# Fitting a nanobody to a quinol monooxygenase

How do you cover a stretch of β-sheet where greasy side chains lie among polar and charged ones? A binder has to displace water there and offer each group something in return. That was the problem posed by our target, a putative quinol monooxygenase from Mammaliicoccus sciuri.

The target sequence: MVEKDYVYCTAIIKSTNKVDYDQLIDIFKELEKNTSEEEGCISFQVIPMLKEKGTIALWEVWKDKEAFYKHHSFSHTIRIAEQKLTEVIVFESSVKLEI

The starting nanobody: QVQLVETGGGLVQPGGSLRLSCAASGFTFSSNAMGWARQVPGKGLEWVSYIYTDGYTYYQDSVKGRFTISRDNAKSTVYLQMNSLKPEDTAVYYCATGNGDYPPFFGNASWGQGTQVTVSS

The predicted pose of the binder on its target:
């Protein structure tokens, strides 16, 4: 039975080709590690997709909306976002979120 | 309508093996990636393994080398062979169809009812 109180997010992101795909995966696996240590992060998975399409899926499970919003304020998140290594193609969530 | 039926769960001792099967119907199986997720009580769903339409596979780090995902498009079935099972593999395992090459979204996914895997001595 799925926990109903958690916030589930899926993002499909695509490489901007500033780094090669394998390097992009290594960068995002470090983000996965740091994000998994955040209070309120239940799960954060970086799922490589087809390399020729340059895409990655992010599967995210948050305790609540505030955990989701706080994630975007941490330095490990901002540092990666500022590099413009990816663009979000699709974002879906189990609850309405301000994005 | 999409139907996914998981089978093959059960109680097994640490180090044992199980093979999960997921029979799918109601969609074009060969055009969709397929996956196995699991849920430990009190935790959210997490992806265990995923197989793309071209046969490329993903495994979460904790199961690499122990689990093998496969698909049989002629039978519209996806499998998860689980070897060297550990107590931490105890969970309900769900089969899911993707959205083409993408993993399913929680709100738009078709999930089976799940099959319980329990690894205990």
């Amino acid at each position: 039975m799925v926990e109903k109180d958690y916030v589930y997010c899926t993002a499909i992101i695509k490489s901007t080709n500033k780094v090669d795909y394998d390097q992009l995966i290594d960068i995002f696996k470090e983000l996965e590690k740091n994000t998994s240590e955040e209070e309120g992060c239940i799960s954060f998975q970086v799922i490589p997709m087809l390399k020729e399409k340059g895409t990655i899926a992010l599967w995210e499970v948050w305790k609540d909306k505030e955990a989701f919003y706080k994630h975007h304020s941490f330095s490990h998140t901002i540092r990666i976002a500022e590099q413009k290594l990816t663009e979000v193609i699709v974002f879906e969530s189990s609850v309405k979120l301000e994005i | 309508q999409v139907q996914l039926v998981e089978t093959g769960g059960g109680l097994v001792q640490p180090g044992g093996s199980l093979r999960l099967s997921c029979a799918a119907s109601g969609f074009t199986f060969s055009s969709n990636a397929m996956g196995w997720a699991r849920q430990v009580p009190g935790k959210g769903l997490e992806w265990v393994s995923y197989i793309y339409t071209d046969g490329y596979t993903y495994y979460q780090d904790s199961v690499k080398g122990r689990f093998t995902i496969s698909r049989d498009n002629a039978k519209s079935t996806v499998y998860l062979q689980m070897n060297s099972l550990k107590p931490e593999d105890t969970a309900v395992y769900y089969c899911a169809t993707g959205n083409g090459d993408y993993p399913p979204f929680f709100g738009n996914a078709s999930w089976g009812q799940g099959t319980q895997v329990t690894v205990s001595s």

All structures and effects here were computed rather than measured, and real binding may differ. Residues are numbered sequentially along each chain, without an antibody scheme. Each design was made by editing the best nanobody so far, which I'll call the template.

## CDR2 and the strand beside it

Let's begin with Y58D, in the binder's CDR2, where the tyrosine lay against target I47 and P48. The predicted effect was strongly negative. No reliable pose emerged, plausibly because a short, charged aspartate is a poor cover for two nonpolar side chains.

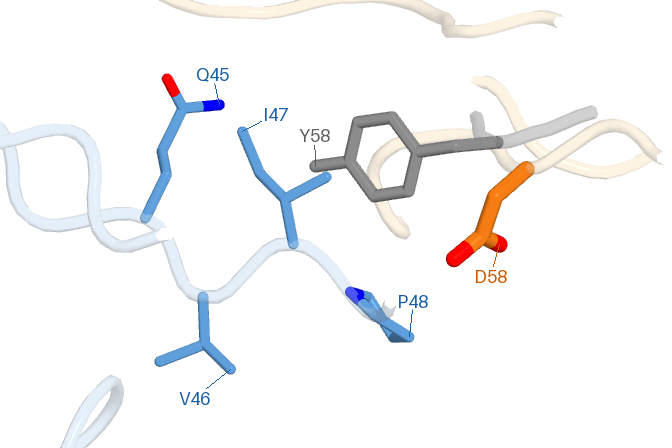
Y58D beside target Q45, V46, I47 and P48, with the old side chain gray, the new one orange and the target's residues blue. Only one of the repeated predictions is pictured each time, with dashes for its possible hydrogen bonds; the description keeps to bonds found in a majority of the models.

The second design, Y58M, replaced that same ring on target I47 and P48 with methionine. It was predicted to be very damaging, and the nanobody could not be placed with confidence. Methionine is hydrophobic but flexible, so greasiness alone was apparently not enough.

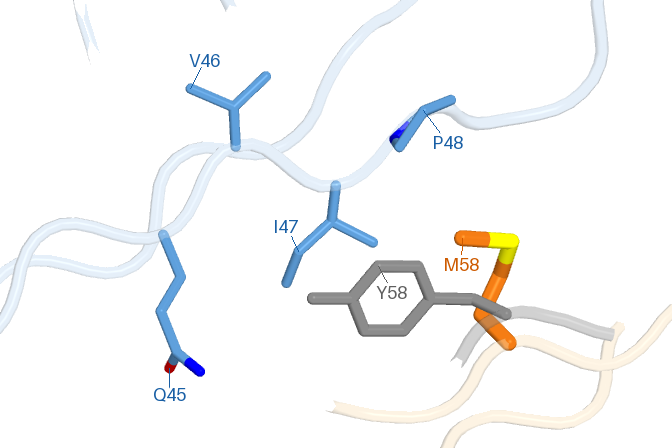
Y58M with target Q45, V46, I47 and P48.

## CDR3 and its neighbouring loops

Now move to CDR3, where D101M replaced an aspartate that formed a salt bridge with target K53. The modelled interface deteriorated. There was no dependable pose to inspect, but losing the charge pair was a likely cause.

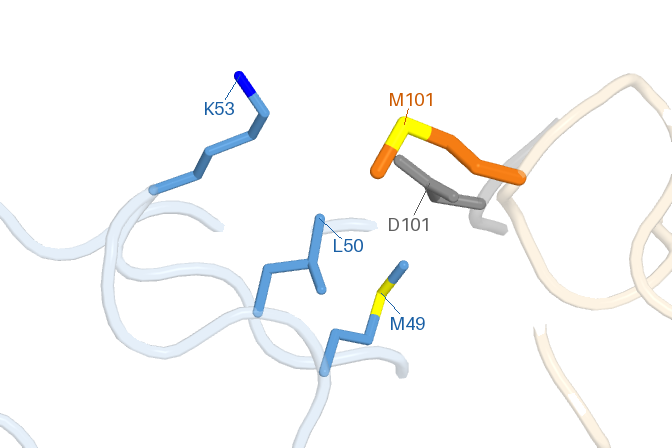
D101M with target M49, L50 and K53.

The fourth design combined A33V in CDR1, Y58L in CDR2 and N108M in CDR3. A33 had no consistent contact, Y58 covered target I47 and P48, and N108 only grazed target E92. Together the edits were predicted to be severely damaging, leaving the pose uncertain. The missing tyrosine was the natural suspect, though the other edits could have contributed.

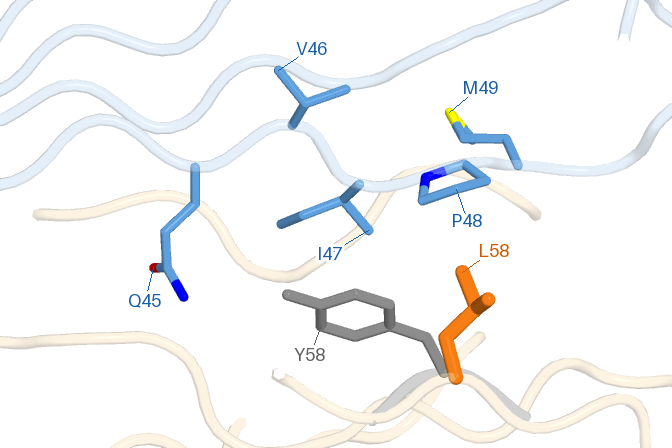
Y58L, overlaid on the template's pose, with target Q45 through M49.

Next came Y52F, Y102R and F106I. In CDR2, Y52 hydrogen-bonded to the backbone of target P48 and touched M49 and L50. In CDR3, Y102 met target I12 and M49, while F106 sat among target V2, Y8, W59 and S94. The predicted effect was negative, and no convincing complex formed. A lost hydroxyl, a new charge and a smaller side chain arrived together, so we can't apportion the blame.

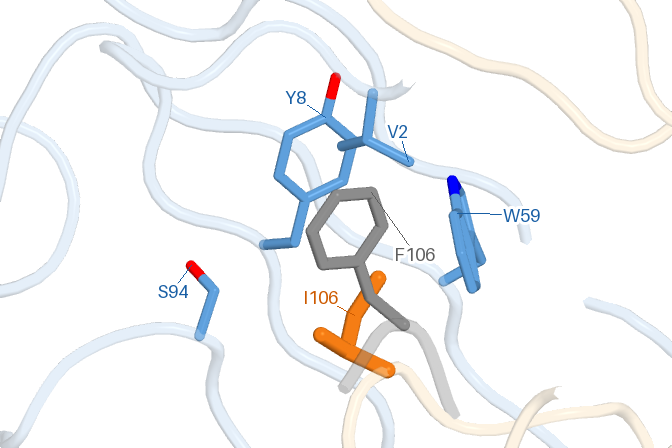
F106I with target V2, Y8, W59 and S94.

The sixth design carried Y102H, P103E and F106P. Y102 had rested on target I12 and M49, P103 on target M49 and A57, and F106 in the hollow around target Y8 and W59. The modelled interface deteriorated sharply, with no trustworthy placement. Perhaps glutamate was costly to bury against nonpolar residues, or relocating a proline bent the loop.

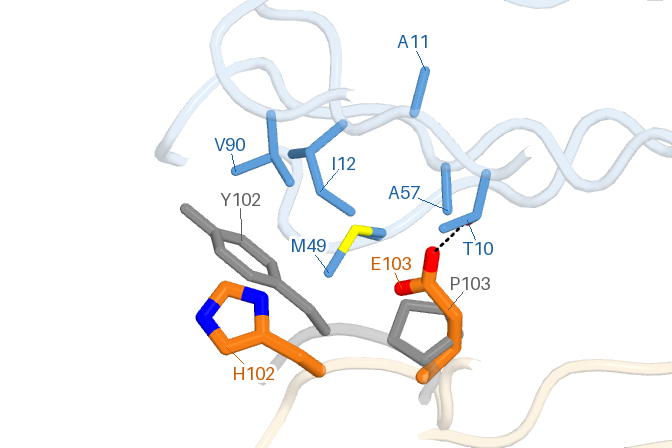
P103E and Y102H with target T10, I12, M49, A57 and V90.

Then came Y58R, D101Y and F105L. These replaced the ring on target I47 and P48, the partner of target K53, and a CDR3 phenylalanine spanning target T10, I12, V90 and E92. The predicted effect was strongly negative, and the pose was unresolved. Losing either ring or the salt bridge could have accounted for it.

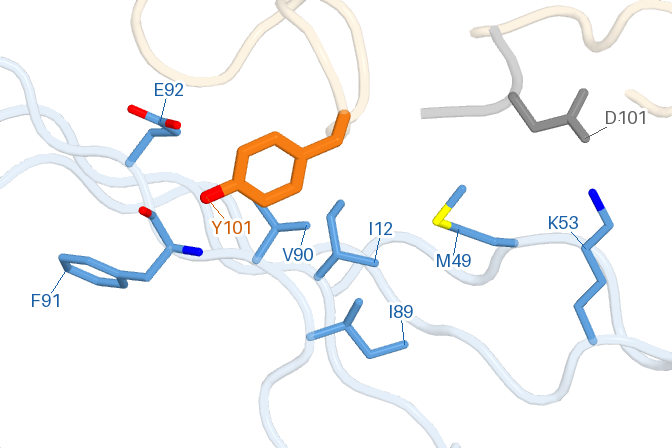
D101Y, overlaid on the template's pose, with target I12, M49, K53, V90 and E92.

## The rim around target L50 and K53

D54V changed a CDR2 aspartate that sat near another negative charge, target E52. This edit was predicted to be advantageous and became part of the template. The valine merely brushed target L50, and the binder's Y52 lost its own packing there. The gain therefore probably came from relieving repulsion rather than from adding contact.

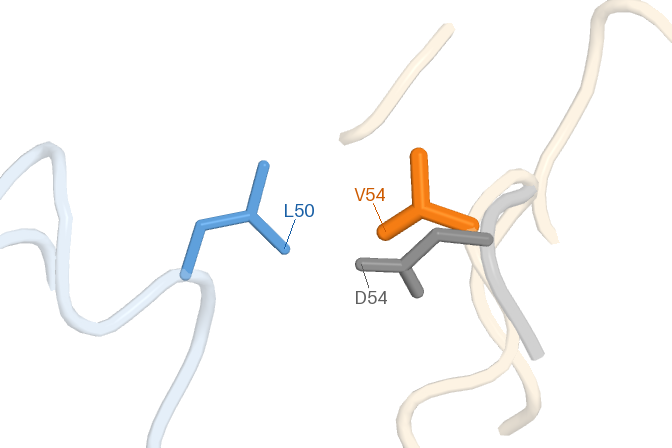
D54V with target L50.

The ninth design added Y58L, D101N and N108M. In this template, Y58 hydrogen-bonded to target Q45 besides covering I47 and P48, D101 still paired with target K53, and N108 had no lasting partner. The combination was predicted to be highly damaging and gave no credible pose. Asparagine kept aspartate's size without its charge, and leucine offered neither ring nor hydroxyl; either change might have mattered.

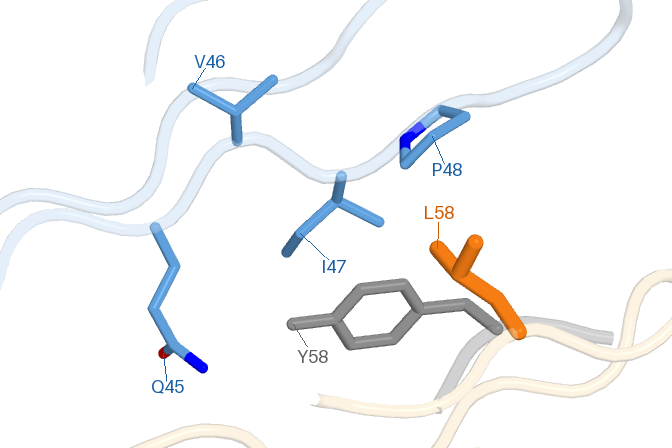
Y58L, overlaid on the template's pose, with target Q45 through P48.

## The hollow around target Y8 and W59

F106W enlarged the CDR3 ring that sat among target V2, Y8, W59 and S94. The modelled interface deteriorated. Tryptophan kept target V2 and Y8 but lost W59 and S94, suggesting that it was too bulky to settle in the same way. A like-charge approach between binder D61 and target E32 also disappeared, evidently without making up the difference.

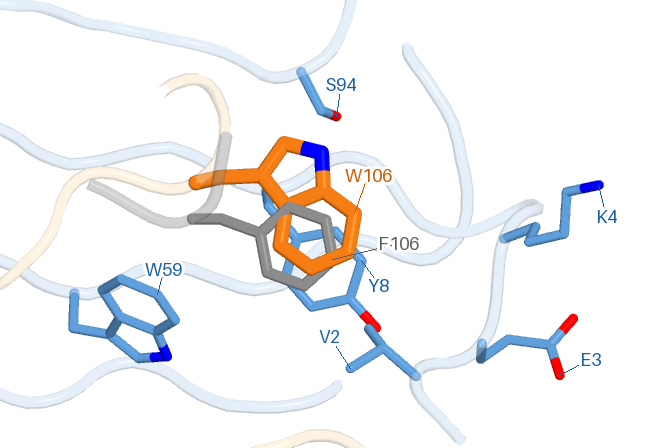
F106W with target V2, Y8, W59 and S94.

The eleventh design brought together Y56F, P103I and F106I. Y56, in CDR2, leaned on target L50, P103 on target M49 and A57, and F106 on target V2, Y8, W59 and S94. The predicted effect was positive, and all three edits were carried forward.

F56 now lay against target P48, I103 reached target T10, I47, A57 and W59, and I106 kept the phenylalanine's partners. The branched I103 may have filled the space over the sheet better than proline, but no design isolated it. Notice that F106I had also appeared in the fifth design, which fared differently: a group's outcome says little about any one member.

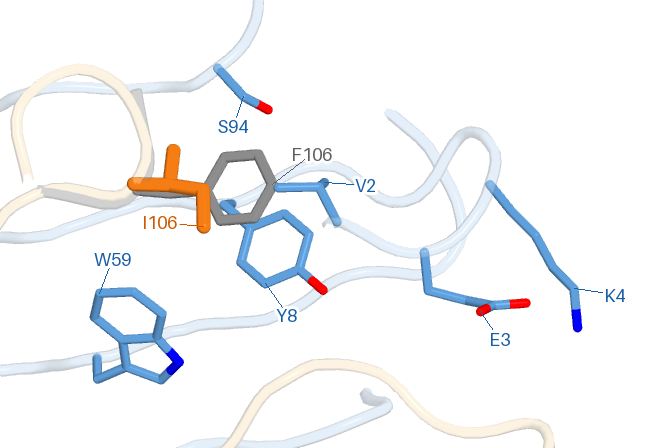
F106I with target V2, E3, K4, Y8, W59 and S94.

## Across the face of the sheet

On that template, Y58I replaced the tyrosine that bonded to target Q45 and covered I47 and P48. It was predicted to be severely damaging, and no reliable complex emerged. A branched aliphatic side chain presumably could not reproduce the flat face and polar tip of tyrosine.

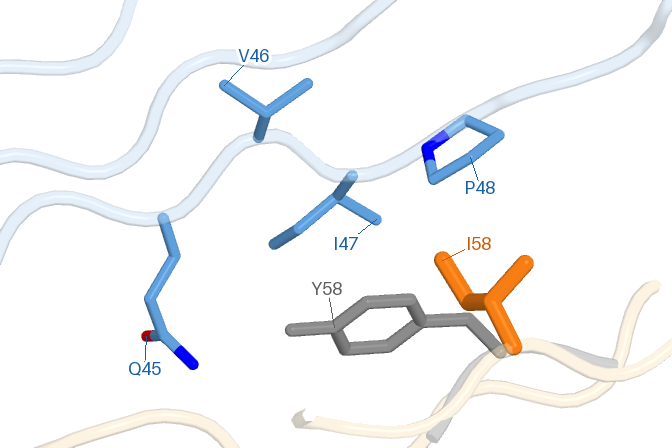
Y58I, overlaid on the template's pose, with target Q45 through P48.

Another design combined Y58Q, P104D and I106M. Y58 engaged target Q45, I47 and P48, the CDR3 residue P104 lightly touched target T10 and W59, and I106 occupied the hollow. The modelled interface deteriorated greatly, and the placement became uncertain. Glutamine can hydrogen-bond but lacks a ring, while aspartate may have loosened the loop or brought charge too near target W59.

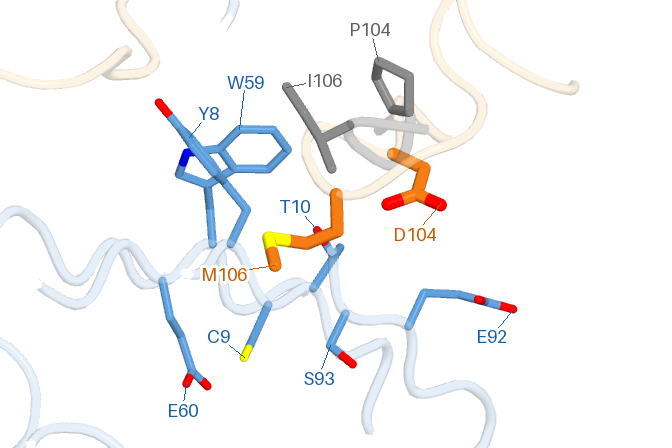
I106M and P104D, overlaid on the template's pose, with target Y8, T10, W59 and E92.

Y58L, Y102E and I106E came next. They altered the tyrosine beside target Q45, I47 and P48, the tyrosine on target M49, and the isoleucine in the hollow. The predicted effect was heavily negative, with no pose firm enough to interpret. Two carboxylates at largely nonpolar contacts probably compounded the loss of Y58.

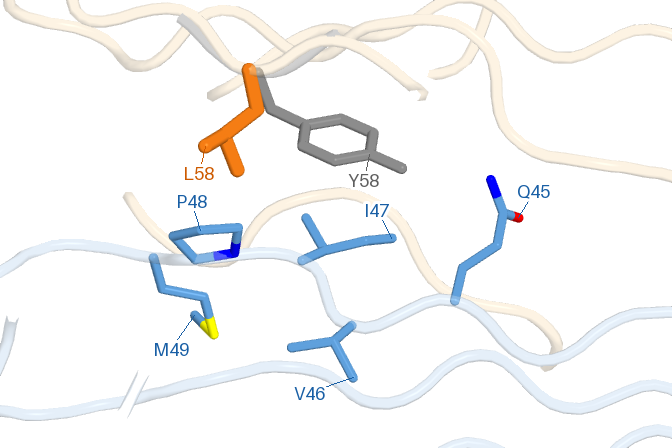
Y58L, overlaid on the template's pose, with target Q45 through M49.

F105R put arginine where phenylalanine had lain across target T10, I12, V90 and E92. This was predicted to be very damaging, and the nanobody found no convincing position. You might have pictured a salt bridge to target E92, but covering the hydrophobic I12 and V90 beside it seems to have mattered more.

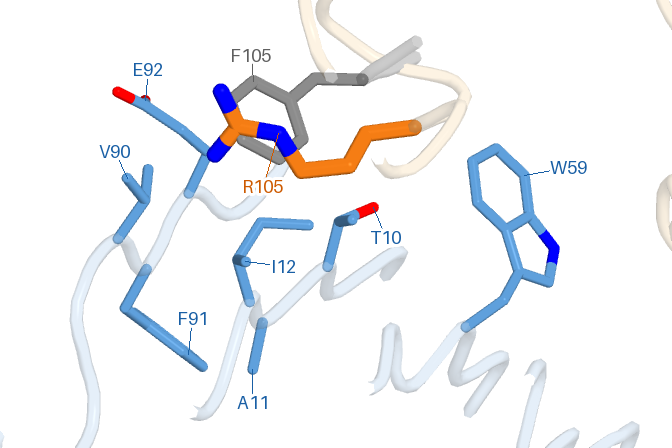
F105R, overlaid on the template's pose, with target T10, I12, V90 and E92.

Y58S swapped the tyrosine at target Q45, I47 and P48 for a much smaller alcohol. The modelled interface deteriorated steeply, leaving no dependable pose. Serine's hydroxyl probably fell short of target Q45, and there was no ring to cover the strand.

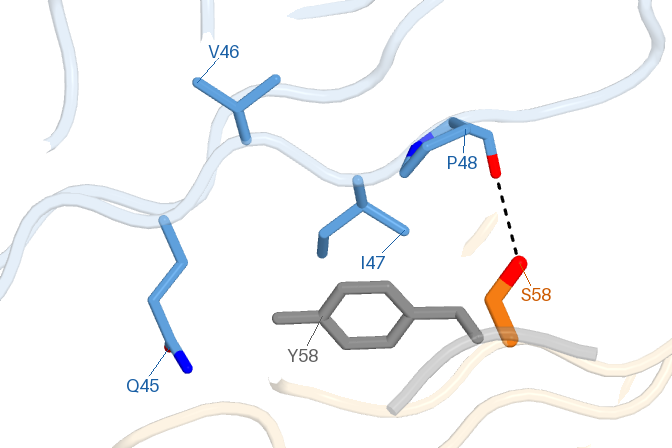
Y58S with target Q45, V46, I47 and P48.

## The whole interface

The best design overall was the eleventh, carrying D54V, Y56F, P103I and F106I. It was predicted to be far better than the starting nanobody, although confidence in its interface was only moderate.

Its sequence: QVQLVETGGGLVQPGGSLRLSCAASGFTFSSNAMGWARQVPGKGLEWVSYIYTVGFTYYQDSVKGRFTISRDNAKSTVYLQMNSLKPEDTAVYYCATGNGDYIPFIGNASWGQGTQVTVSS

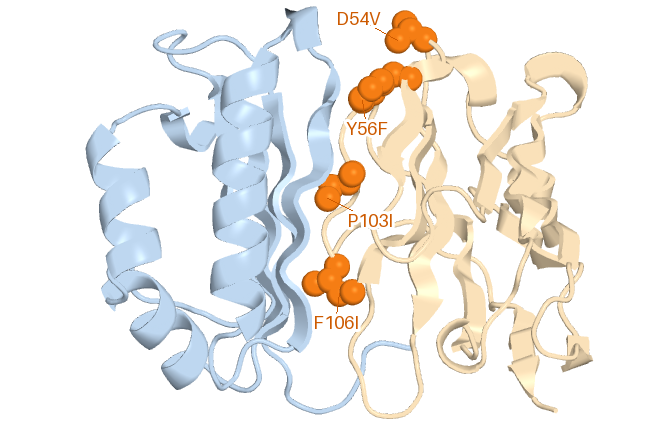
The final complex, with the target pale blue, the binder pale orange and side chains that differ from the start as orange spheres.

So what did this target want? In CDR2, the predictions favored tyrosine at 58, with its ring on target I47 and P48 and a hydrogen bond to Q45. Every design that replaced it fared much worse, though no other aromatic was tried. At binder position 54, near target E52, they favored neutral valine over an acid.

In CDR3, they favored phenylalanine at 105 and, as a group with CDR2's F56, isoleucines at 103 and 106. D101 was preferred to methionine, although in the final model it lay against target L50 instead of pairing with K53, so the salt bridge may not be the whole explanation.

Around these, binder Y52 bonded to the backbone of target P48 and joined Y102 in covering target M49. The unedited framework contributed too: L45 and W47 supplied backbone hydrogen bonds and packing, and D61 paired with target K29.

In short, the predictions favored snug hydrophobic cover over the sheet. They argued against losing the ring at binder position 58, putting arginine at 105 or tryptophan at 106, and leaving a negative charge beside target E52.